Student: How does an antibody grip a largely helical surface where lysine and arginine charges lie among aromatic and aliphatic side chains? That is the problem posed by our target, a DUF3140 domain-containing protein from Dikarya.

The target sequence is: MGKSDEQVIEEFQKYVNMTPEELEEWLETDESKGSGWTGDDGAGGESVGHDSGRKIVKILRSDPQNPSEDELAHMRKVCAYCARHLAQEGKMKESKDENKLTETKAYRSLKNWGHDMLKA

The starting antibody Fv is: VH: QVQLVQSGAEVKKPGASVKVSCKGSGYTLTDDVIHWVRQAPGQRLEWIGEIYLLDDKIYYNQKFKGRVTLTVDISASTAYMELSSLRSEDTAVYYCARAPLDPDSEDDDMVWGQGTLVTVSS VL: DVVMTQSPLSLPVTPGEPASISCRSSQSLVDKYGDNQLNWYLQKPGQSPQLLIYGASNRESGVPDRFSGSGSGTDFTLKISRVEAEDVGVYYCMQALEVPDTFGQGTKVEIK

Predicted structure:
Amino acid sequence: MGKSDEQVIEEFQKYVNMTPEELEEWLETDESKGSGWTGDDGAGGESVGHDSGRKIVKILRSDPQNPSEDELAHMRKVCAYCARHLAQEGKMKESKDENKLTETKAYRSLKNWGHDMLKA
Amino acid sequence: QVQLVQSGAEVKKPGASVKVSCKGSGYTLTDDVIHWVRQAPGQRLEWIGEIYLLDDKIYYNQKFKGRVTLTVDISASTAYMELSSLRSEDTAVYYCARAPLDPDSEDDDMVWGQGTLVTVSS
Amino acid sequence: DVVMTQSPLSLPVTPGEPASISCRSSQSLVDKYGDNQLNWYLQKPGQSPQLLIYGASNRESGVPDRFSGSGSGTDFTLKISRVEAEDVGVYYCMQALEVPDTFGQGTKVEIK
Repeated sequence: MGKSDEQVIEEFQKYVNMTPEELEEWLETDESKGSGWTGDDGAGGESVGHDSGRKIVKILRSDPQNPSEDELAHMRKVCAYCARHLAQEGKMKESKDENKLTETKAYRSLKNWGHDMLKA
Repeated sequence: QVQLVQSGAEVKKPGASVKVSCKGSGYTLTDDVIHWVRQAPGQRLEWIGEIYLLDDKIYYNQKFKGRVTLTVDISASTAYMELSSLRSEDTAVYYCARAPLDPDSEDDDMVWGQGTLVTVSS
Repeated sequence: DVVMTQSPLSLPVTPGEPASISCRSSQSLVDKYGDNQLNWYLQKPGQSPQLLIYGASNRESGVPDRFSGSGSGTDFTLKISRVEAEDVGVYYCMQALEVPDTFGQGTKVEIK
């Protein structure tokens, strides 16, 4: 038995710490588009994370407290992604300054998923 | 289905090196964490190190004092663990494990290789 | 290194009865996001380990709901509500907060 719908909604709000405006602005940047995973490296198609970011913007502008089944399914993916990557990032011993952190693949990828590590 | 297939058993003398391979099939290594763990006969599991592919970060258990090198060949979907200056206490089964971080995988499960017995005898 | 201590080390059980395994860490396993970096693994006889529980309480895909994890900070518990024959093996807790990752001693669960 996985997490309840109510738990997922709560966790989504914990992990997604960007406003829809902030996320949408980020998704327009080259950094958001340029290094995302597209299946076979550098194919030029939209990355999984960039696509997720657009879905998150839509969820945030609709009603994240009462998501549709399709929205809830995506919210589960967002929660799983953020939880797994943040656990790994928190494990790193080296402290990176904010300028170096914003250049990492992990930081940019988490932002596509609605999580800004600098706000945590 | 996603699998990790490890190279075969090795018998080594003290002072030698061993390089264990861990080949993924059914997917391409991307944003995963590749863990290496060993188990000496009758002992608990012992973490050797890991590589976090997304950030190109490698973490080692300091117990091995630089004797371990972890590498990945993305184009071959193969991770490697090399252990040098082998000692008799390095006799163990060595496992690789993949912790998938890519949510597009329908199978989010951690996958383990079958294990590679390395025997170090004088 | 973070020391992980399991109890009991041997746990003979009757099929259909509950089982409970304790795991204690020498320091808190709560990360800066409030998540507990504690996993449970099962190694069945002759097999590679398999992940059962991550983040103290989250079941891995395909793990039966008779398995549940709980606890926070330094004290964690794995419960099997009704032990089945296929549940035999050695259970390990592991912390993944601090390098190096460290495992408990293992708890051998067997049918009596």

Tutor: Every structure and outcome here reflects a computed view of the interface, not a measurement. Numbering runs sequentially along each chain. We call antibody residues heavy or light; all others belong to the target.

Student: Heavy Pro103 in CDR-H3 rests against the target's Tyr81 and Trp113. Is P103L good or bad for binding?

Tutor: Bad, by prediction. The mutant has no reliable placement on the target. Proline's rigid ring may shape the loop in a way leucine cannot.

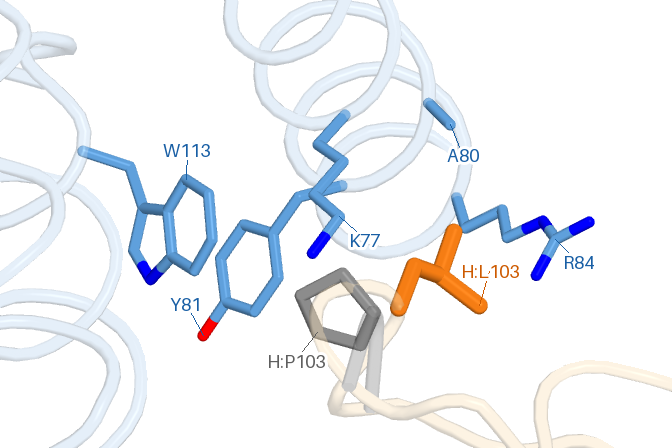
Heavy P103L is overlaid on the earlier pose near Tyr81 and Trp113, with the old side chain gray, the new one orange and target residues blue. The close-ups each come from a single predicted structure, whose polar contacts are dashed; the text goes by what most predictions agree on, which may be fewer bonds.

Student: Heavy Glu50 in CDR-H2 hydrogen-bonds to Gln88 and forms a salt bridge with Lys91. What consequence does E50R have?

Tutor: Predicted binding becomes weaker, and no convincing complex emerges. Reversing the charge probably turns attraction to Lys91 into repulsion.

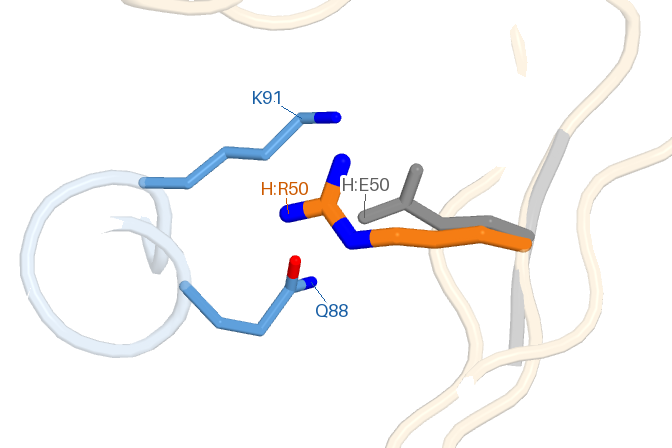
Heavy E50R is superimposed on the earlier pose beside Gln88 and Lys91.

Student: Heavy Asp56 in CDR-H2 only grazes Lys105. Is D56R likely to reinforce the interaction?

Tutor: No, it is expected to undermine it, and the placement becomes uncertain. So faint a contact explains little, though arginine may be unwelcome near a lysine.

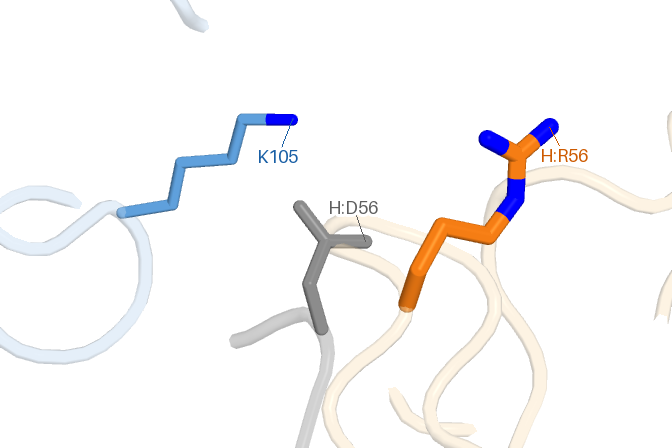
Heavy D56R is laid onto the earlier pose next to Lys105.

Student: Light Tyr33 in CDR-L1 leans on Leu86 and Ala120. Is Y33F good or bad?

Tutor: Neither, as modelled, so the start remains the running best. The antibody sits differently, with the phenylalanine against Tyr15. The hydroxyl seems dispensable.

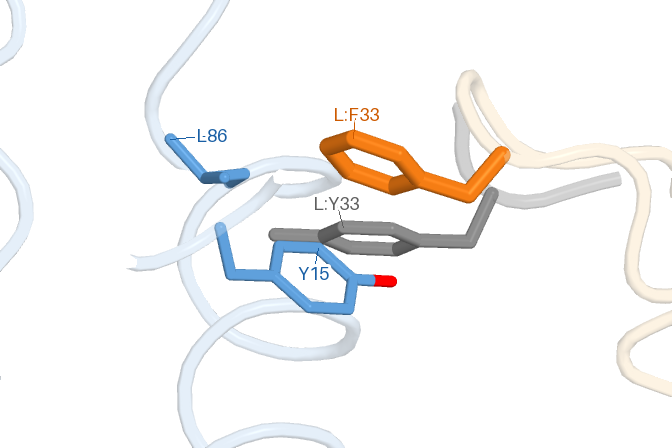
Light Y33F appears near Tyr15 and Leu86, with the old binder laid onto the new pose.

Student: Heavy Asp102 in CDR-H3 has no consistent target partner. What does D102Y do to binding?

Tutor: It weakens predicted binding and leaves no dependable pose. Lost contacts cannot explain this; perhaps the large, rigid ring is hard to accommodate.

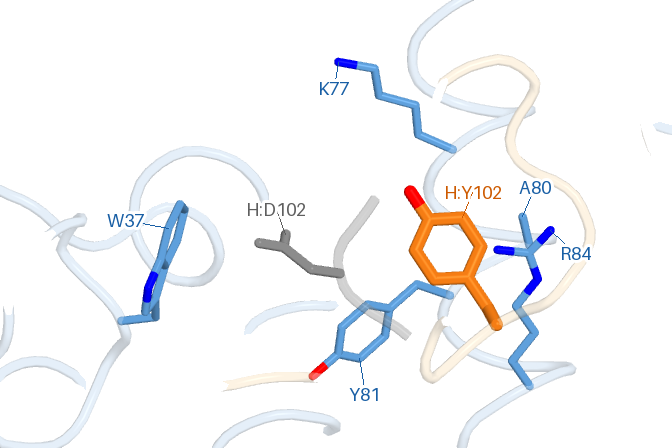
Heavy D102Y is overlaid on the earlier pose near Trp37, Tyr81 and Arg84.

Student: Heavy Asp55 in CDR-H2 touches Met92 and hydrogen-bonds to the Ala106 backbone, close to the similarly charged Glu89. Would D55H reinforce the interaction?

Tutor: No, the prediction is a weaker interaction with no settled arrangement. Histidine should ease the repulsion, but its ring may not reproduce the backbone bond.

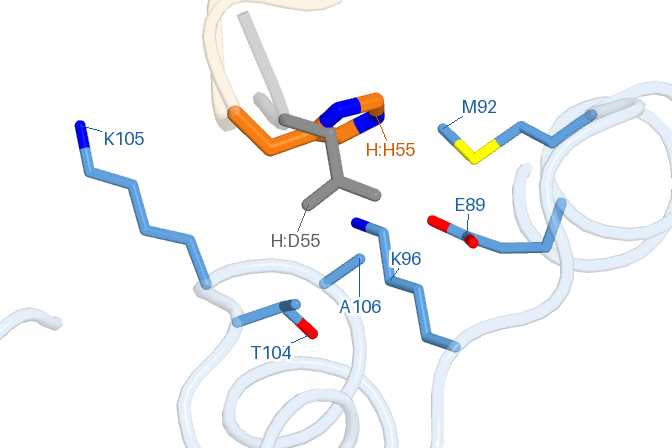
Heavy D55H is laid onto the earlier pose among Glu89, Met92 and Ala106.

Student: Is heavy D55E, at that same backbone contact, good or bad?

Tutor: Bad in the prediction, again without a trustworthy pose. The charge is retained, so the extra methylene may put the carboxylate out of position.

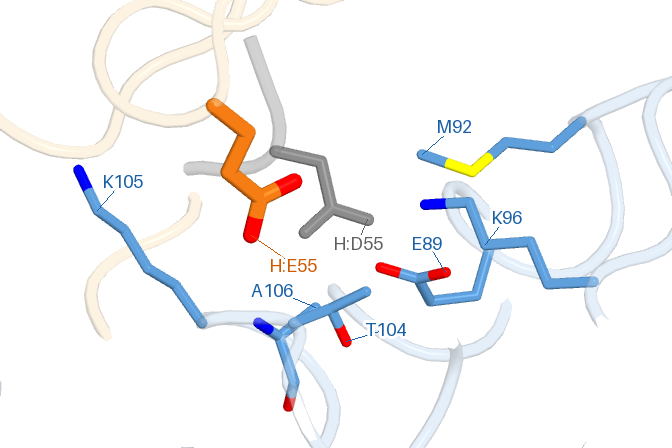
Heavy D55E is superimposed on the earlier pose near Glu89, Lys105 and Ala106.

Student: Light Val99 in CDR-L3 lies against Lys91. What follows from V99I?

Tutor: Predicted binding becomes stronger, making this the running best. Isoleucine still meets Lys91, and its added carbon may cover the lysine's hydrocarbon stem better. The pose also shifts: heavy Lys57 gains a salt bridge with Glu89 and heavy Tyr52 leaves Met92, so the benefit need not be local.

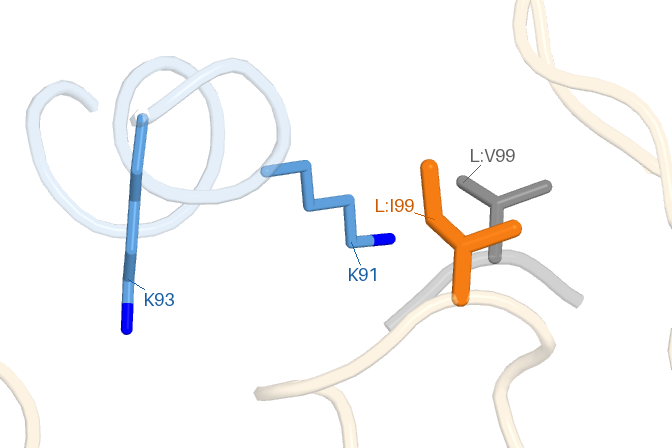
Light V99I is shown with Lys91 and Lys93.

Student: Heavy Asp55, still near Glu89, now bonds to the backbones of both Lys105 and Ala106. Is D55N likely to reinforce binding?

Tutor: No, it is predicted to undermine it, with no clear placement. Asparagine keeps the size but drops the charge. Taken with histidine and glutamate, this suggests that the backbone there prefers a short carboxylate.

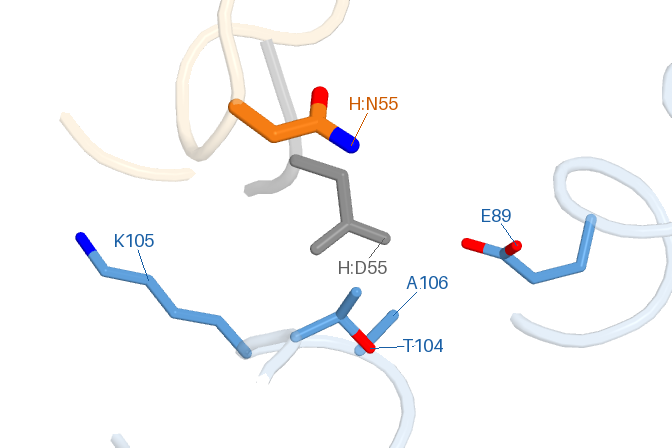
Heavy D55N is overlaid on the earlier pose beside Glu89, Lys105 and Ala106.

Student: In the running best, heavy Asp102 just brushes Val48. Good or bad for binding: D102L?

Tutor: Good, by prediction, and it joins light V99I in the running best. Leucine nestles against Val48, Tyr81 and Trp113, while the pose shifts and heavy Lys57 trades its Glu89 salt bridge for contact with Met92. The hydrophobic patch probably suits a moderate aliphatic group better than a charge or a bulky tyrosine, although tyrosine was assessed before light V99I.

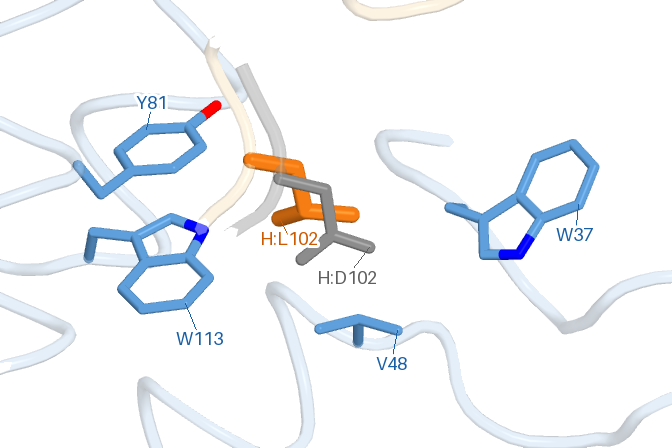
Heavy D102L is shown among Trp37, Val48, Tyr81 and Trp113.

Student: Next door, heavy Leu101 presses on Arg84 and His85. What consequence does L101Q have?

Tutor: Computed binding becomes much weaker. Glutamine only skims His85, Gln88 and Glu89. In a shifted pose, light Tyr54 and light Glu60 reach Arg84, but heavy Val33 loses its packing on Gln88, heavy Glu50 its hydrogen bond there, and heavy Leu54 its contact with Ala106. Nonpolar packing at this position may anchor the surrounding interface.

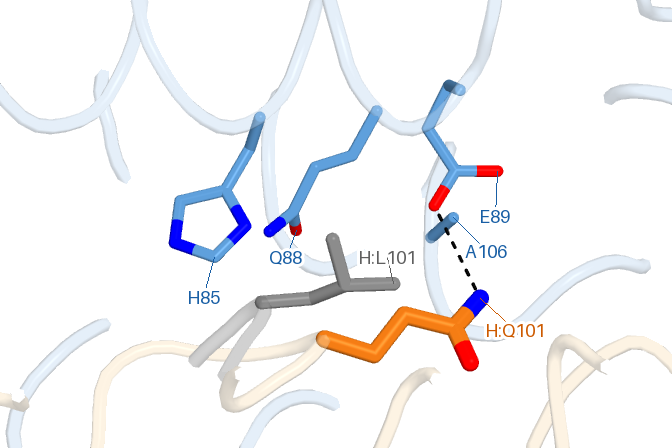
Heavy L101Q appears near His85, Gln88 and Glu89, with the old binder laid onto the new pose.

Student: Light Tyr33 now touches Tyr15, Leu86 and His115, with a hydrogen bond to His115 and a backbone bond to Lys14. Would Y33F reinforce the interaction here?

Tutor: No, predicted binding stays about the same, so tyrosine is kept. Phenylalanine loses the His115 hydrogen bond, retains the other contacts and also rests on Lys14. The ring apparently matters more than its hydroxyl.

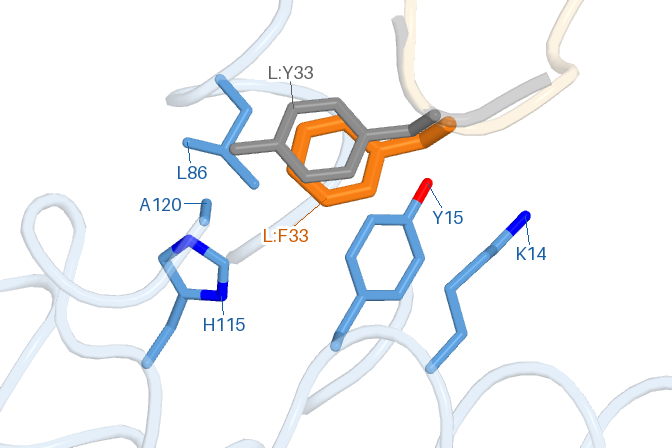
Light Y33F is shown with Lys14, Tyr15, Leu86 and His115.

Student: Heavy Leu54 in CDR-H2 sits against Lys105 and Ala106. Is L54Y good or bad?

Tutor: Very bad, as modelled, and no credible pose results. Tyrosine may be too large here, perhaps disturbing the neighboring backbone bonds of heavy Asp55.

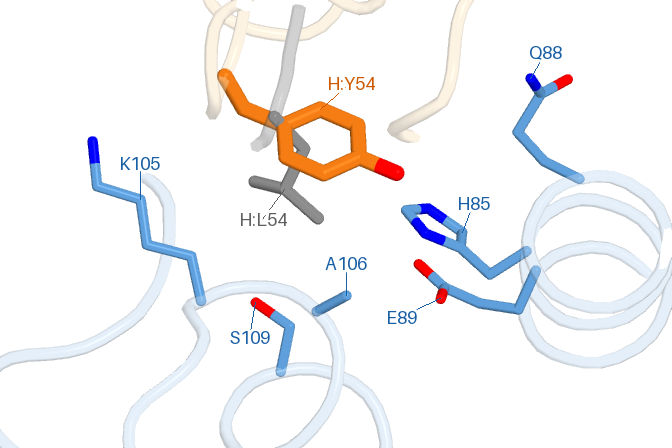
Heavy L54Y is laid onto the earlier pose near His85, Lys105 and Ala106.

Student: Back to heavy Leu101, on Arg84 and His85. What does L101D do?

Tutor: Predicted binding becomes far weaker, with the placement unresolved. Aspartate could in principle pair with Arg84, but losing nonpolar surface and burying a charge probably cost more, in keeping with the glutamate mutant.

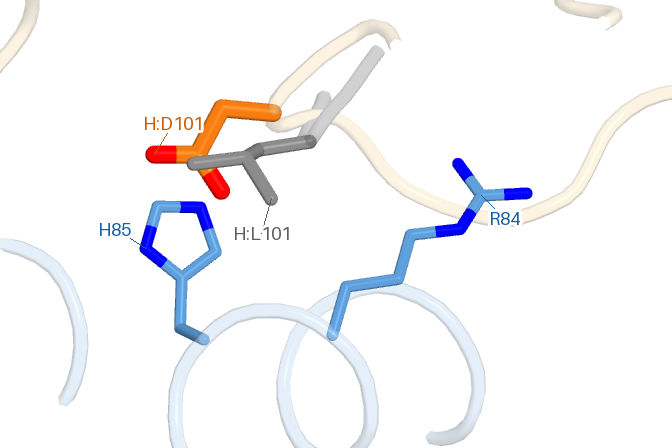
Heavy L101D is superimposed on the earlier pose beside Arg84 and His85.

Student: Heavy Pro103 now contacts Lys77, Ala80 and Tyr81. Is P103A likely to reinforce the interaction?

Tutor: No, it is expected to undermine it. Alanine keeps Lys77 and Tyr81 but misses Ala80. Heavy Asp108 exchanges its Arg84 salt bridge for a backbone hydrogen bond, and the backbone bonds between heavy Asp55 and Lys105 and between light Tyr33 and Lys14 disappear. Since both larger and smaller replacements fare worse, proline's shape and stiffness probably matter.

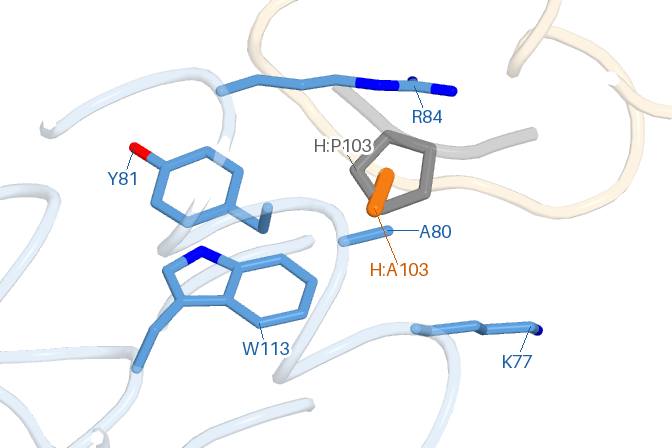
Heavy P103A is shown with Lys77, Ala80, Tyr81 and Arg84.

Student: And heavy L101M, replacing the leucine on Arg84 and His85: good or bad?

Tutor: Good, in the prediction, and the mutation enters the running best. Methionine keeps both contacts, reaches Gln88 and adds a backbone hydrogen bond to His85. Unlike glutamine or aspartate it is nonpolar, and its flexible chain may follow the helix more closely than leucine's.

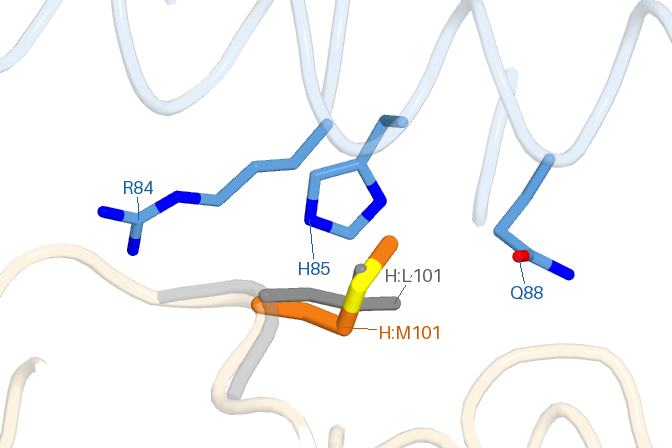
Heavy L101M is shown against Arg84, His85 and Gln88.

Student: Heavy Asp108 in CDR-H3 forms a salt bridge with Arg84. What consequence does D108N have?

Tutor: Modelled binding becomes weaker. Asparagine hardly reaches Arg84, heavy Leu102 loses Trp113, and heavy Pro103 loses Ala80. The charge pair probably helps seat the loop.

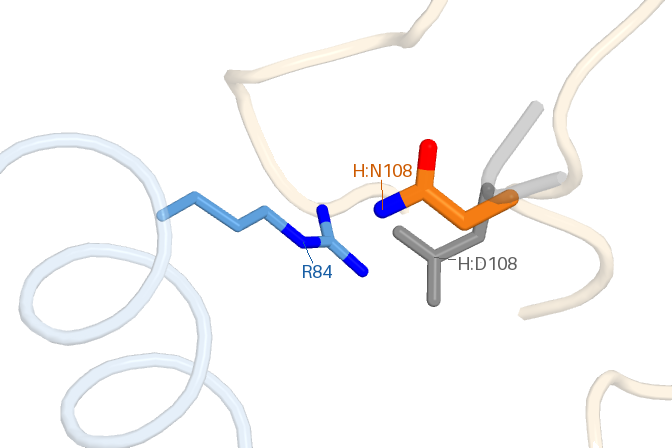
Heavy D108N is shown beside Arg84.

Student: Which design is best overall?

Tutor: The one with light V99I + heavy D102L + heavy L101M. Its predicted binding is far better than the start's, though confidence in its interface is only moderate.

Its sequence is: VH: QVQLVQSGAEVKKPGASVKVSCKGSGYTLTDDVIHWVRQAPGQRLEWIGEIYLLDDKIYYNQKFKGRVTLTVDISASTAYMELSSLRSEDTAVYYCARAPMLPDSEDDDMVWGQGTLVTVSS VL: DVVMTQSPLSLPVTPGEPASISCRSSQSLVDKYGDNQLNWYLQKPGQSPQLLIYGASNRESGVPDRFSGSGSGTDFTLKISRVEAEDVGVYYCMQALEIPDTFGQGTKVEIK

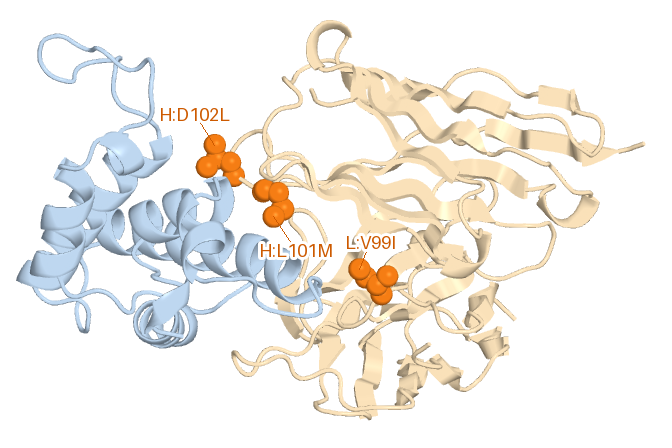
The whole final complex shows the target in pale blue and the binder in pale orange, with side chains that differ from the start as orange spheres.

Student: So what does this target want from a binder?

Tutor: The predictions favor a nonpolar stretch of CDR-H3: flexible heavy Met101 along Arg84, His85 and Gln88, aliphatic heavy Leu102 on Val48, Tyr81 and Trp113, and rigid heavy Pro103 beside them. They also favor light Ile99 against Lys91, and accept either tyrosine or phenylalanine at light position 33.

Around that packing they favor well-placed carboxylates: heavy Glu50 for Lys91, heavy Asp108 for Arg84, and the short heavy Asp55 for the backbone of Lys105 and Ala106. Light Asp35 and light Asp101 pair with Lys14 and Lys91 respectively, though no mutant tests them.

They argue against polar or charged replacements at heavy 101, tyrosine at heavy 54 or 102, arginine at heavy 50 or 56, and giving up the proline or the carboxylates at heavy 55 and 108.